# Nanobody variants against ribosomal protein uL29

The target is bacterial large ribosomal subunit protein uL29: MKASELRKLSIDELRKKERELKENLFRLKFKLATGDLENTAQIRETRRDIARIKTILREYELEGQYGK

The starting nanobody, numbered sequentially along its chain: QVQLQESGGGLVQPGSSLRLSCAASGFTFSDYDMHWVRQAPGKGPEWVSIISDDGSYANYATSVKGRFSISRDNPSKTLYLQMNSLRPEDSAVYYCARDPGDDDVINFAGILVDYRGQGTQVTVSS

A model of the two together, with the target as the first chain:
């Protein structure tokens, strides 16, 4: 999901999305451990989306104009 | 610097229980999923279990499911493995391992980890 699409979400929606992606990432890690994951790029892509959400949330916290 | 220190291993009889601990320092422990991995003499490393960063999800290798329980206490930065109904086949060095937060990783037991401890020896004598 692109950063521009994520920036349209509220803080609450971003935290919910982050949680959903972390749950999916955990499932992918288990599949890797048992040899059931063929496409390891899914782990990398999910990590990237989580990182994008974390960056956006941190920008809200640091920029002052969101103050909250 | 990241440090992981396992403890709680020992020599036990079959059917016994042990609880392993892993003390973590040098990083924000609550940000990382964690693994247990074991390695028996003459064998490659074997993945045992994973627990999510907040402790809400856990999974196990089929060889230990129903006998082992992974847990964590994030305030004390400690990972646990409760091992029940131990068998001689469970004899190994047990390592805690951090699931990576980025791309600098080591392939260990078929999974990606970035750090592991020195291990604690578990010996189940027949």
């Amino acid at each position: 999901m692109k950063a521009s699409e994520l920036r349209k979400l509220s803080i609450d929606e971003l935290r919910k999305k982050e949680r959903e992606l972390k749950e999916n990432l955990f499932r992918l890690k288990f599949k890797l451990a048992t040899g059931d994951l063929e496409n390891t790029a899914q782990i990398r892509e999910t990590r990237r989306d989580i990182a994008r959400i974390k960056t956006i949330l941190r920008e809200y916290e640091l920029e002052g104009q969101y103050g909250k | 610097q990241v440090q992981l220190q396992e403890s709680g291993g020992g020599l036990v009889q079959p059917g016994s229980s042990l609880r392993l601990s892993c003390a973590a320092s040098g990083f924000t422990f609550s940000d990382y999923d964690m693994h247990w991995v074991r390695q028996a003499p003459g064998k490659g490393p074997e993945w045992v279990s994973i627990i999510s960063d907040d402790g809400s999800y856990a999974n196990y290798a089929t060889s230990v499911k129903g006998r082992f329980s992974i847990s964590r206490d994030n305030p004390s930065k400690t990972l646990y493995l409760q091992m029940n109904s131990l068998r001689p086949e469970d004899s190994a060095v047990y390592y805690c391992a951090r699931d990576p937060g980025d791309d600098d990783v080591i392939n260990f037991a078929g999974i990606l980890v970035d750090y592991r401890g020195q291990g604690t020896q578990v010996t189940v004598s027949s």

All structures and binding effects here are predicted; none are measured.

## Ile50 to Trp

What happens when the binder's Ile50, in CDR2, becomes Trp?

The variant is a poorer predicted binder. Ile50 rests against the target's helical Phe26 and Lys29, whereas the Trp variant cannot be placed reliably. The large ring may crowd this spot.

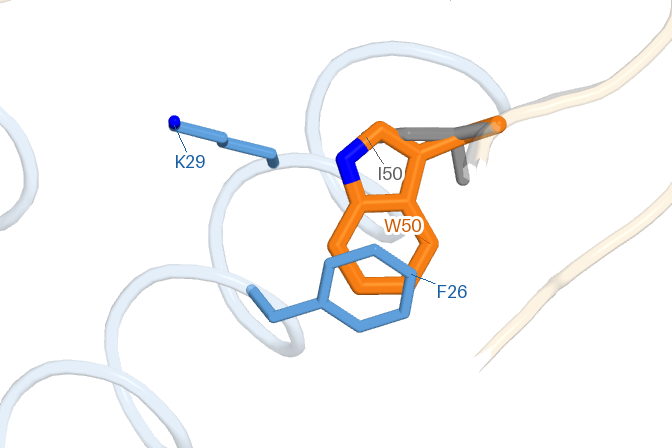
Ile50 (gray) to Trp (orange), overlaid on the earlier pose, with target Phe26 and Lys29 (blue). Throughout, dashed lines are the polar contacts of just the one model drawn; the text follows the consensus of the predictions, so the two can differ.

## Ile50 to Pro

How does Pro fare at the same position?

It too gives a poorer predicted binder, with an uncertain pose. Proline lacks a backbone hydrogen-bond donor and may distort the strand. Both rounds suggest that isoleucine's shape matters.

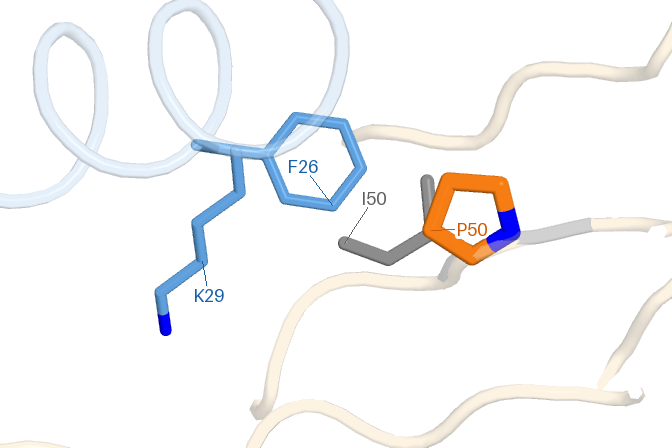
Ile50 to Pro, overlaid on the earlier pose, with target Phe26 and Lys29.

## Tyr57 to Ala, Asp99 to Tyr

What if CDR2's Tyr57 becomes Ala and CDR3's Asp99 becomes Tyr?

The result is a poorer predicted binder, without a dependable pose. Tyr57 contacts target Phe26 and hydrogen-bonds to Glu23, while Asp99 forms salt bridges with target Lys29 and Arg47. Losing either the ring or the charge could be responsible.

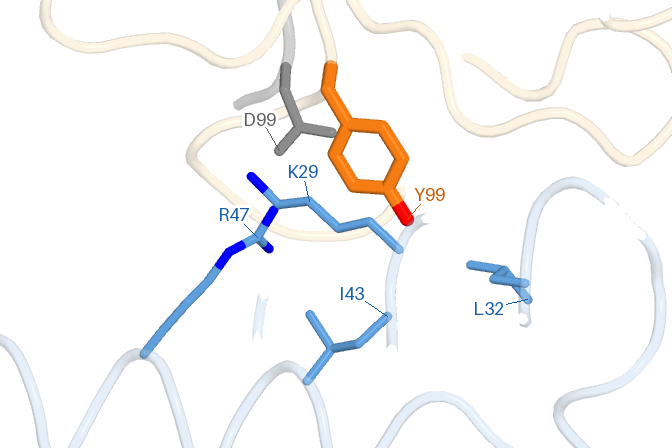
Asp99 to Tyr, with target Lys29, Leu32, Ile43 and Arg47.

## Asp99 to Glu, Asp102 to Leu

What follows from swapping Asp99 to Glu and Asp102 to Leu in CDR3?

A poorer predicted binder emerges, its placement unclear. Glu keeps the charge but may be too long for Asp99's salt bridges, and Leu removes an acid that grazes target Arg47. Their effects cannot be separated.

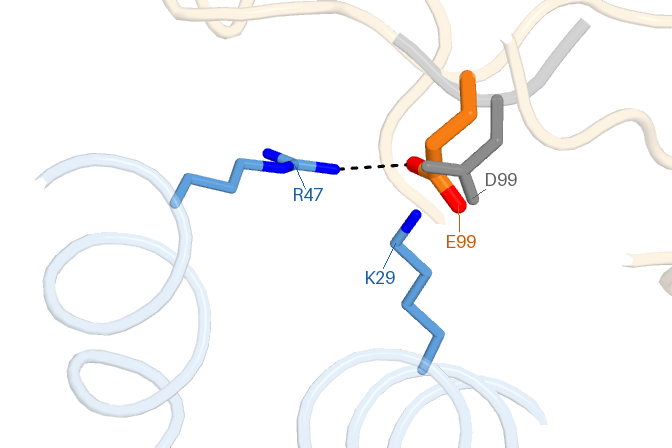
Asp99 to Glu, with target Lys29 and Arg47.

## Asp33 to Glu, Asp54 to Ile

How do Asp33 to Glu in CDR1 and Asp54 to Ile in CDR2 fare?

They make a poorer predicted binder with no trustworthy pose. Asp33 pairs with target Lys29, while Asp54 has no lasting contact. A longer acid might strain that pairing, though either swap could be at fault.

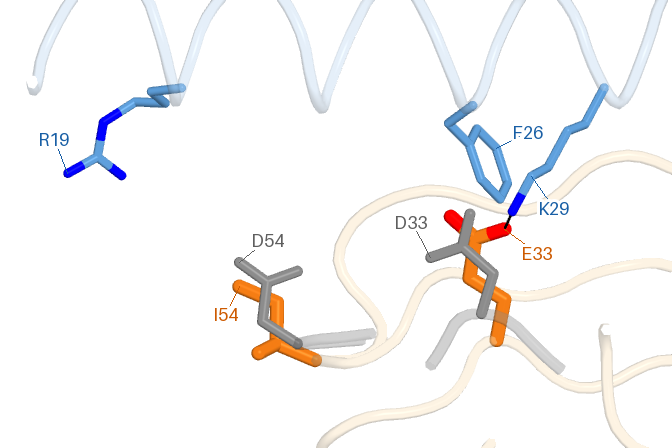
Asp33 to Glu and Asp54 to Ile, with target Arg19, Phe26 and Lys29.

## Tyr57 to Leu, Val105 to Tyr

What if Tyr57 becomes Leu and CDR3's Val105 becomes Tyr?

This is a far better predicted binder, and it replaces the start as the parent sequence. Leu57 loses the hydrogen bond to target Glu23 but still lies against Glu23 and Phe26. Position 105 has no lasting contact before or after. Compact, nonpolar leucine may suit the Phe26 ring, but the contacts do not explain so large a gain, and neither swap is tested alone.

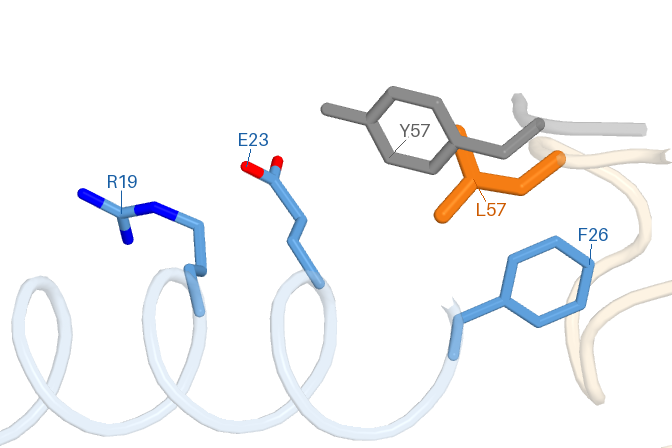
Tyr57 to Leu, with target Arg19, Glu23 and Phe26.

## Asp33 to Glu, Gly101 to Ala

How does the new parent sequence respond to Asp33 to Glu with CDR3's Gly101 to Ala?

The pair yields a poorer predicted binder. Glu33 keeps the bridge to target Lys29 and adds contact with Phe26, while position 101 still just brushes target Arg47. These contacts leave the loss unexplained.

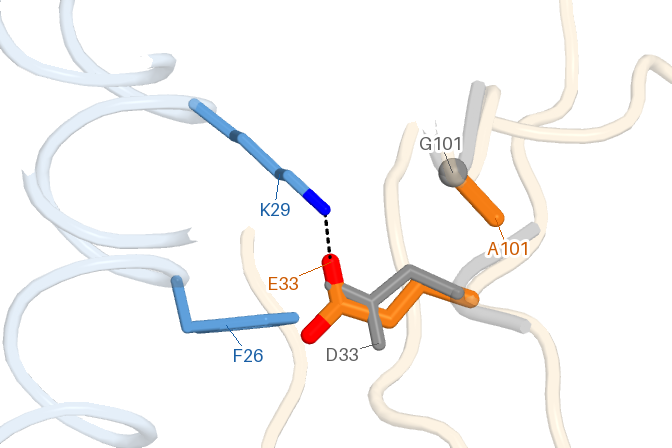
Asp33 to Glu and Gly101 to Ala, with target Phe26 and Lys29.

## Asn59 to Val

What does Asn59 to Val do in CDR2?

It produces a poorer predicted binder. Asn59 meets target Phe30, and Val reaches both Phe30 and Phe26. Despite the aromatic neighbours, this position may prefer a polar side chain.

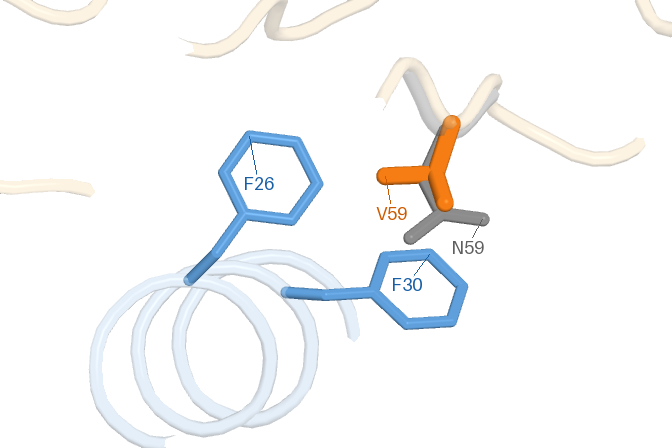
Asn59 to Val, with target Phe26 and Phe30.

## Leu57 to Ile

Does swapping the binder's Leu57 to its isomer Ile matter?

Yes, the variant is a poorer predicted binder. Ile keeps contact with target Phe26 but loses Glu23, while binder Asp33 gains contact with Phe26. Branching nearer the backbone may fit less well.

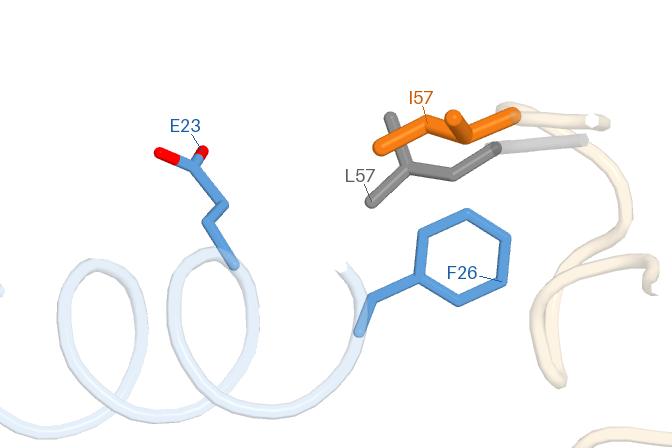
Leu57 to Ile, with target Glu23 and Phe26.

## Gly110 to Leu

What happens when CDR3's Gly110 becomes Leu?

The design is a far poorer predicted binder. Gly110 skims target Leu32 and Ala33; Leu makes no consistent contact, although binder Asn59 now reaches target Phe26. The loop may need glycine's small size or backbone freedom.

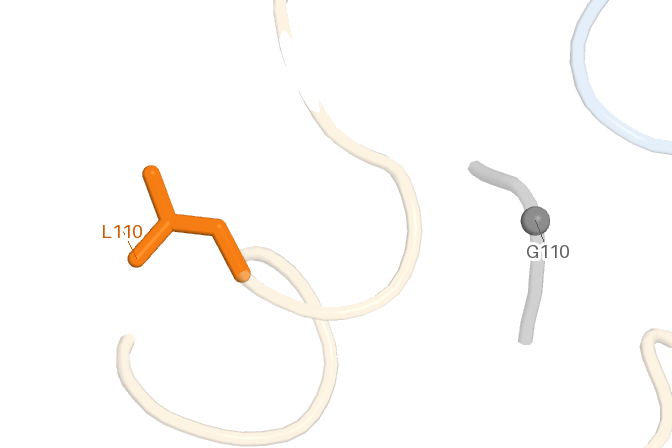
Gly110 to Leu, with the old binder overlaid on the new pose.

## Asp103 to Gln

How does Asp103 to Gln fare in CDR3?

It makes a poorer predicted binder. Asp103 lies against target Arg44 and forms a salt bridge with Arg48. Neutral Gln holds neither, suggesting that negative charge suits this basic patch.

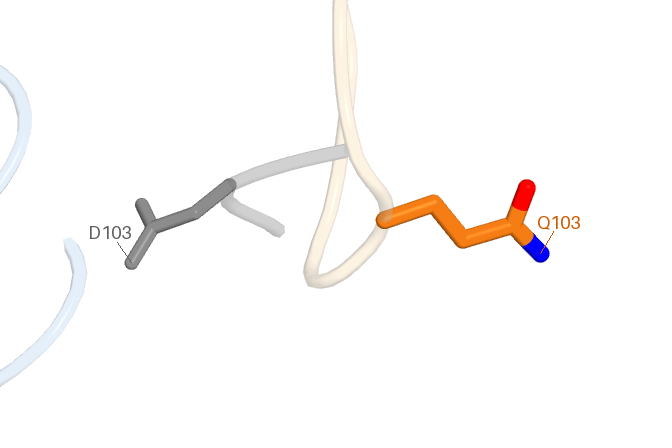
Asp103 to Gln, with the old binder overlaid on the new pose.

## Asn107 to Arg

What if CDR3's Asn107 becomes Arg?

The variant is a better predicted binder, and Arg107 joins the parent sequence. Asn has no stable contact, whereas Arg lightly touches target Leu32 and the loop residue Thr40. Binder Leu112 also gains contact with Thr40, so the benefit may come indirectly from how CDR3 settles.

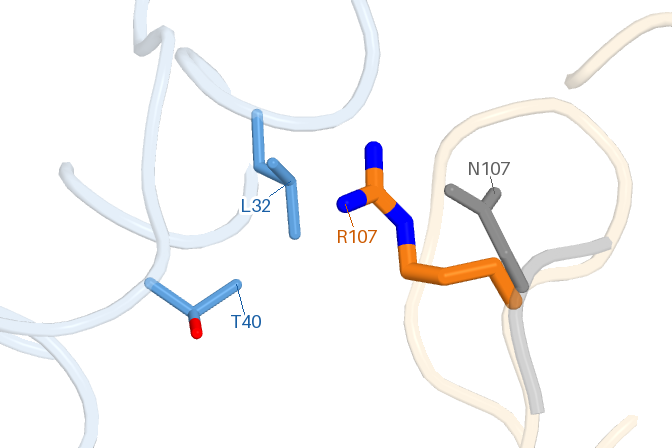
Asn107 to Arg, with target Leu32 and Thr40.

## Asp103 to Ile

With Arg107 in place, what does Asp103 to Ile do?

A poorer predicted binder results. Asp103 now only grazes target Arg44 and Arg47, and Ile grazes just Arg47. Although binder Asp99 regains its bridge to Arg47, both swaps at 103 point to a preference for an acid.

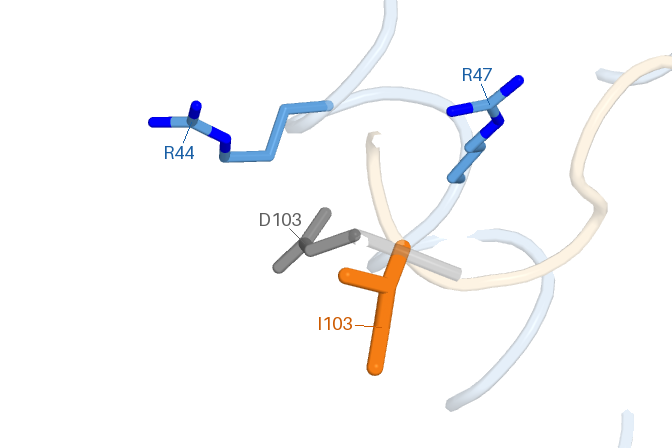
Asp103 to Ile, with target Arg44 and Arg47.

## Ala58 to His, Asn59 to Lys

What comes of Ala58 to His with Asn59 to Lys in CDR2?

This is a comparable predicted binder, and the parent sequence stays. Position 58 still skims target Phe26, Lys59 keeps contact with target Phe30, and binder Leu57 regains target Glu23. Lysine's flexible, polar-tipped chain may substitute for Asn more easily than Val does.

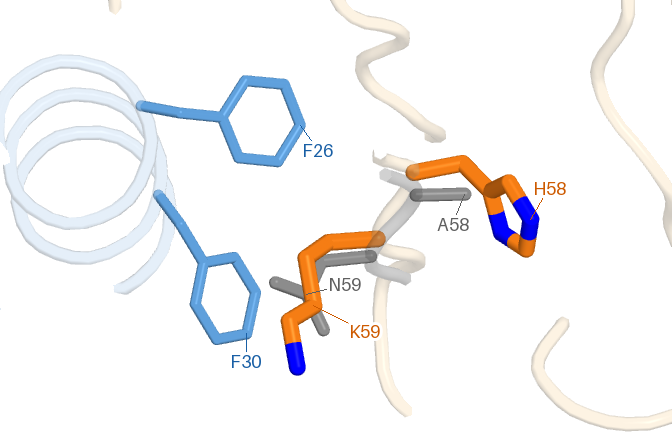
Ala58 to His and Asn59 to Lys, with target Phe26 and Phe30.

## Leu112 to Pro

How does CDR3 take Leu112 to Pro?

The swap gives a poorer predicted binder. Leu112 spans target Leu32 and Thr40, while Pro reaches only Leu32. Shorter reach or a stiffer backbone may outweigh the contacts gained by binder Leu57 with target Glu23 and binder Asp103 with target Arg44.

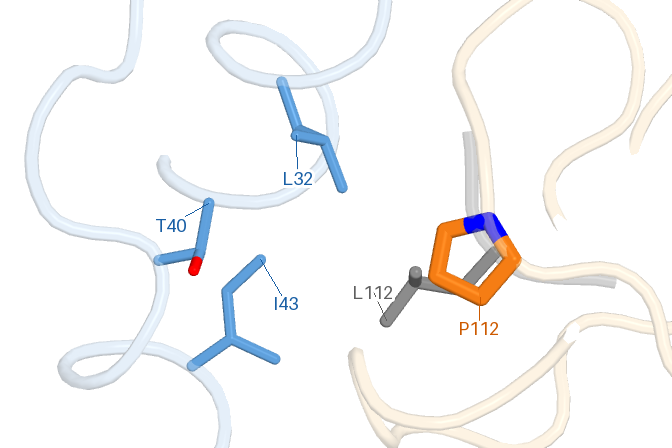
Leu112 to Pro, with target Leu32, Thr40 and Ile43.

## Asp102 to Ser

What if the binder's Asp102 becomes Ser?

It is about as good a predicted binder, and the swap is not kept. Both residues merely brush target Arg47, so this charge appears dispensable.

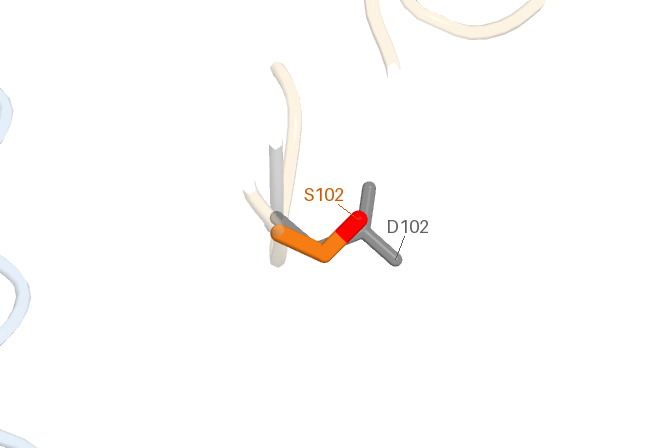
Close-up of Asp102 to Ser.

## Asp99 to Gln

What does swapping the binder's Asp99 to Gln do?

It leaves a far poorer predicted binder that cannot be placed with confidence. Asp99 lies against target Lys29 and pairs with its charge. An amide cannot form that salt bridge, and its extra length may add to the cost.

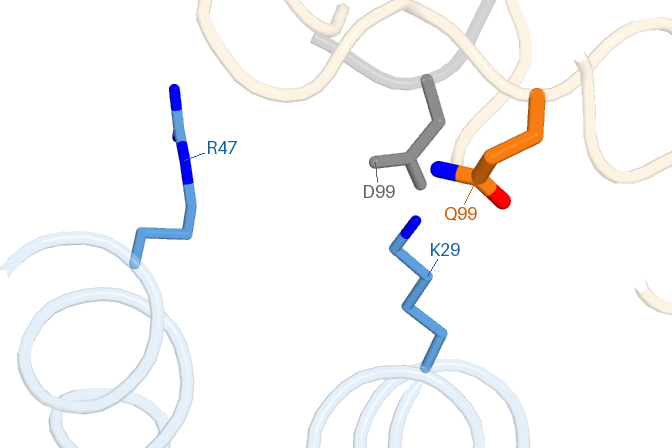
Asp99 to Gln, with target Lys29 and Arg47.

## Leu57 to Ile, Leu112 to Glu

How do Leu57 to Ile and Leu112 to Glu fare together?

They yield a poorer predicted binder. Ile57 retains target Phe26. Glu112 keeps target Leu32, loses Thr40 and gains a salt bridge to Arg47, as does binder Asp99. Ile57 is unfavorable alone in an earlier round, so Glu112's share is unclear.

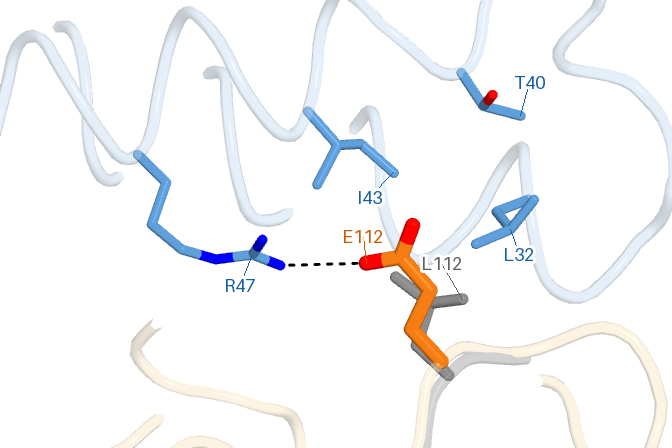
Leu112 to Glu, with target Leu32, Thr40, Ile43 and Arg47.

## Asp53 to Thr

What happens when CDR2's Asp53 becomes Thr?

The variant is a far poorer predicted binder. Asp53 forms a salt bridge with target Lys22, while uncharged Thr finds no lasting partner. The lost charge pair probably explains the drop.

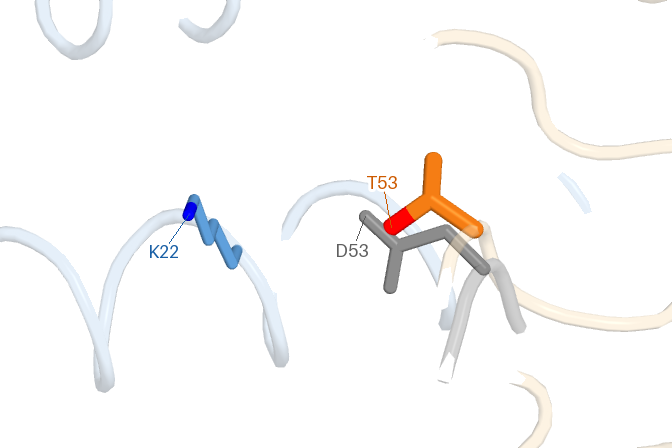
Asp53 to Thr, with target Lys22.

## Tyr57 to Leu, Val105 to Tyr and Asn107 to Arg together

The best design carries these three swaps. It is a far better predicted binder than the start, with a confidently modelled interface.

Its sequence: QVQLQESGGGLVQPGSSLRLSCAASGFTFSDYDMHWVRQAPGKGPEWVSIISDDGSLANYATSVKGRFSISRDNPSKTLYLQMNSLRPEDSAVYYCARDPGDDDYIRFAGILVDYRGQGTQVTVSS

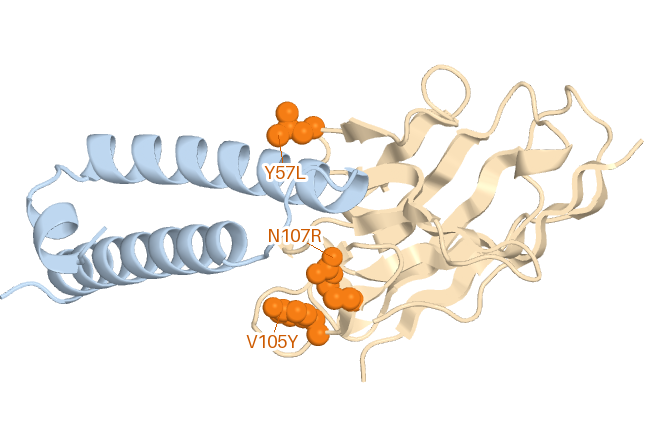
The final complex, with the target pale blue, the binder pale orange and side chains changed from the start as orange spheres.

Against uL29, the predictions favor short acids facing the target's lysines: binder Asp53 at Lys22, and Asp33 and Asp99 at Lys29. They also favor Asp103 near the target's arginines.

Close packing carries the rest. The binder's Ile50, Ser52 and Leu57 cover target Phe26; its framework Trp47 and polar Asn59 meet target Phe30; Ile111 meets target Ala33; and Leu112 spans target Leu32 and Thr40, with Arg107 nearby.

The predictions argue against neutralizing binder positions 53, 99 or 103, putting Trp or Pro at 50, Ile at 57, Val at 59 or Pro at 112, and adding bulk at Gly110. An extra contact alone does not ensure a better predicted binder.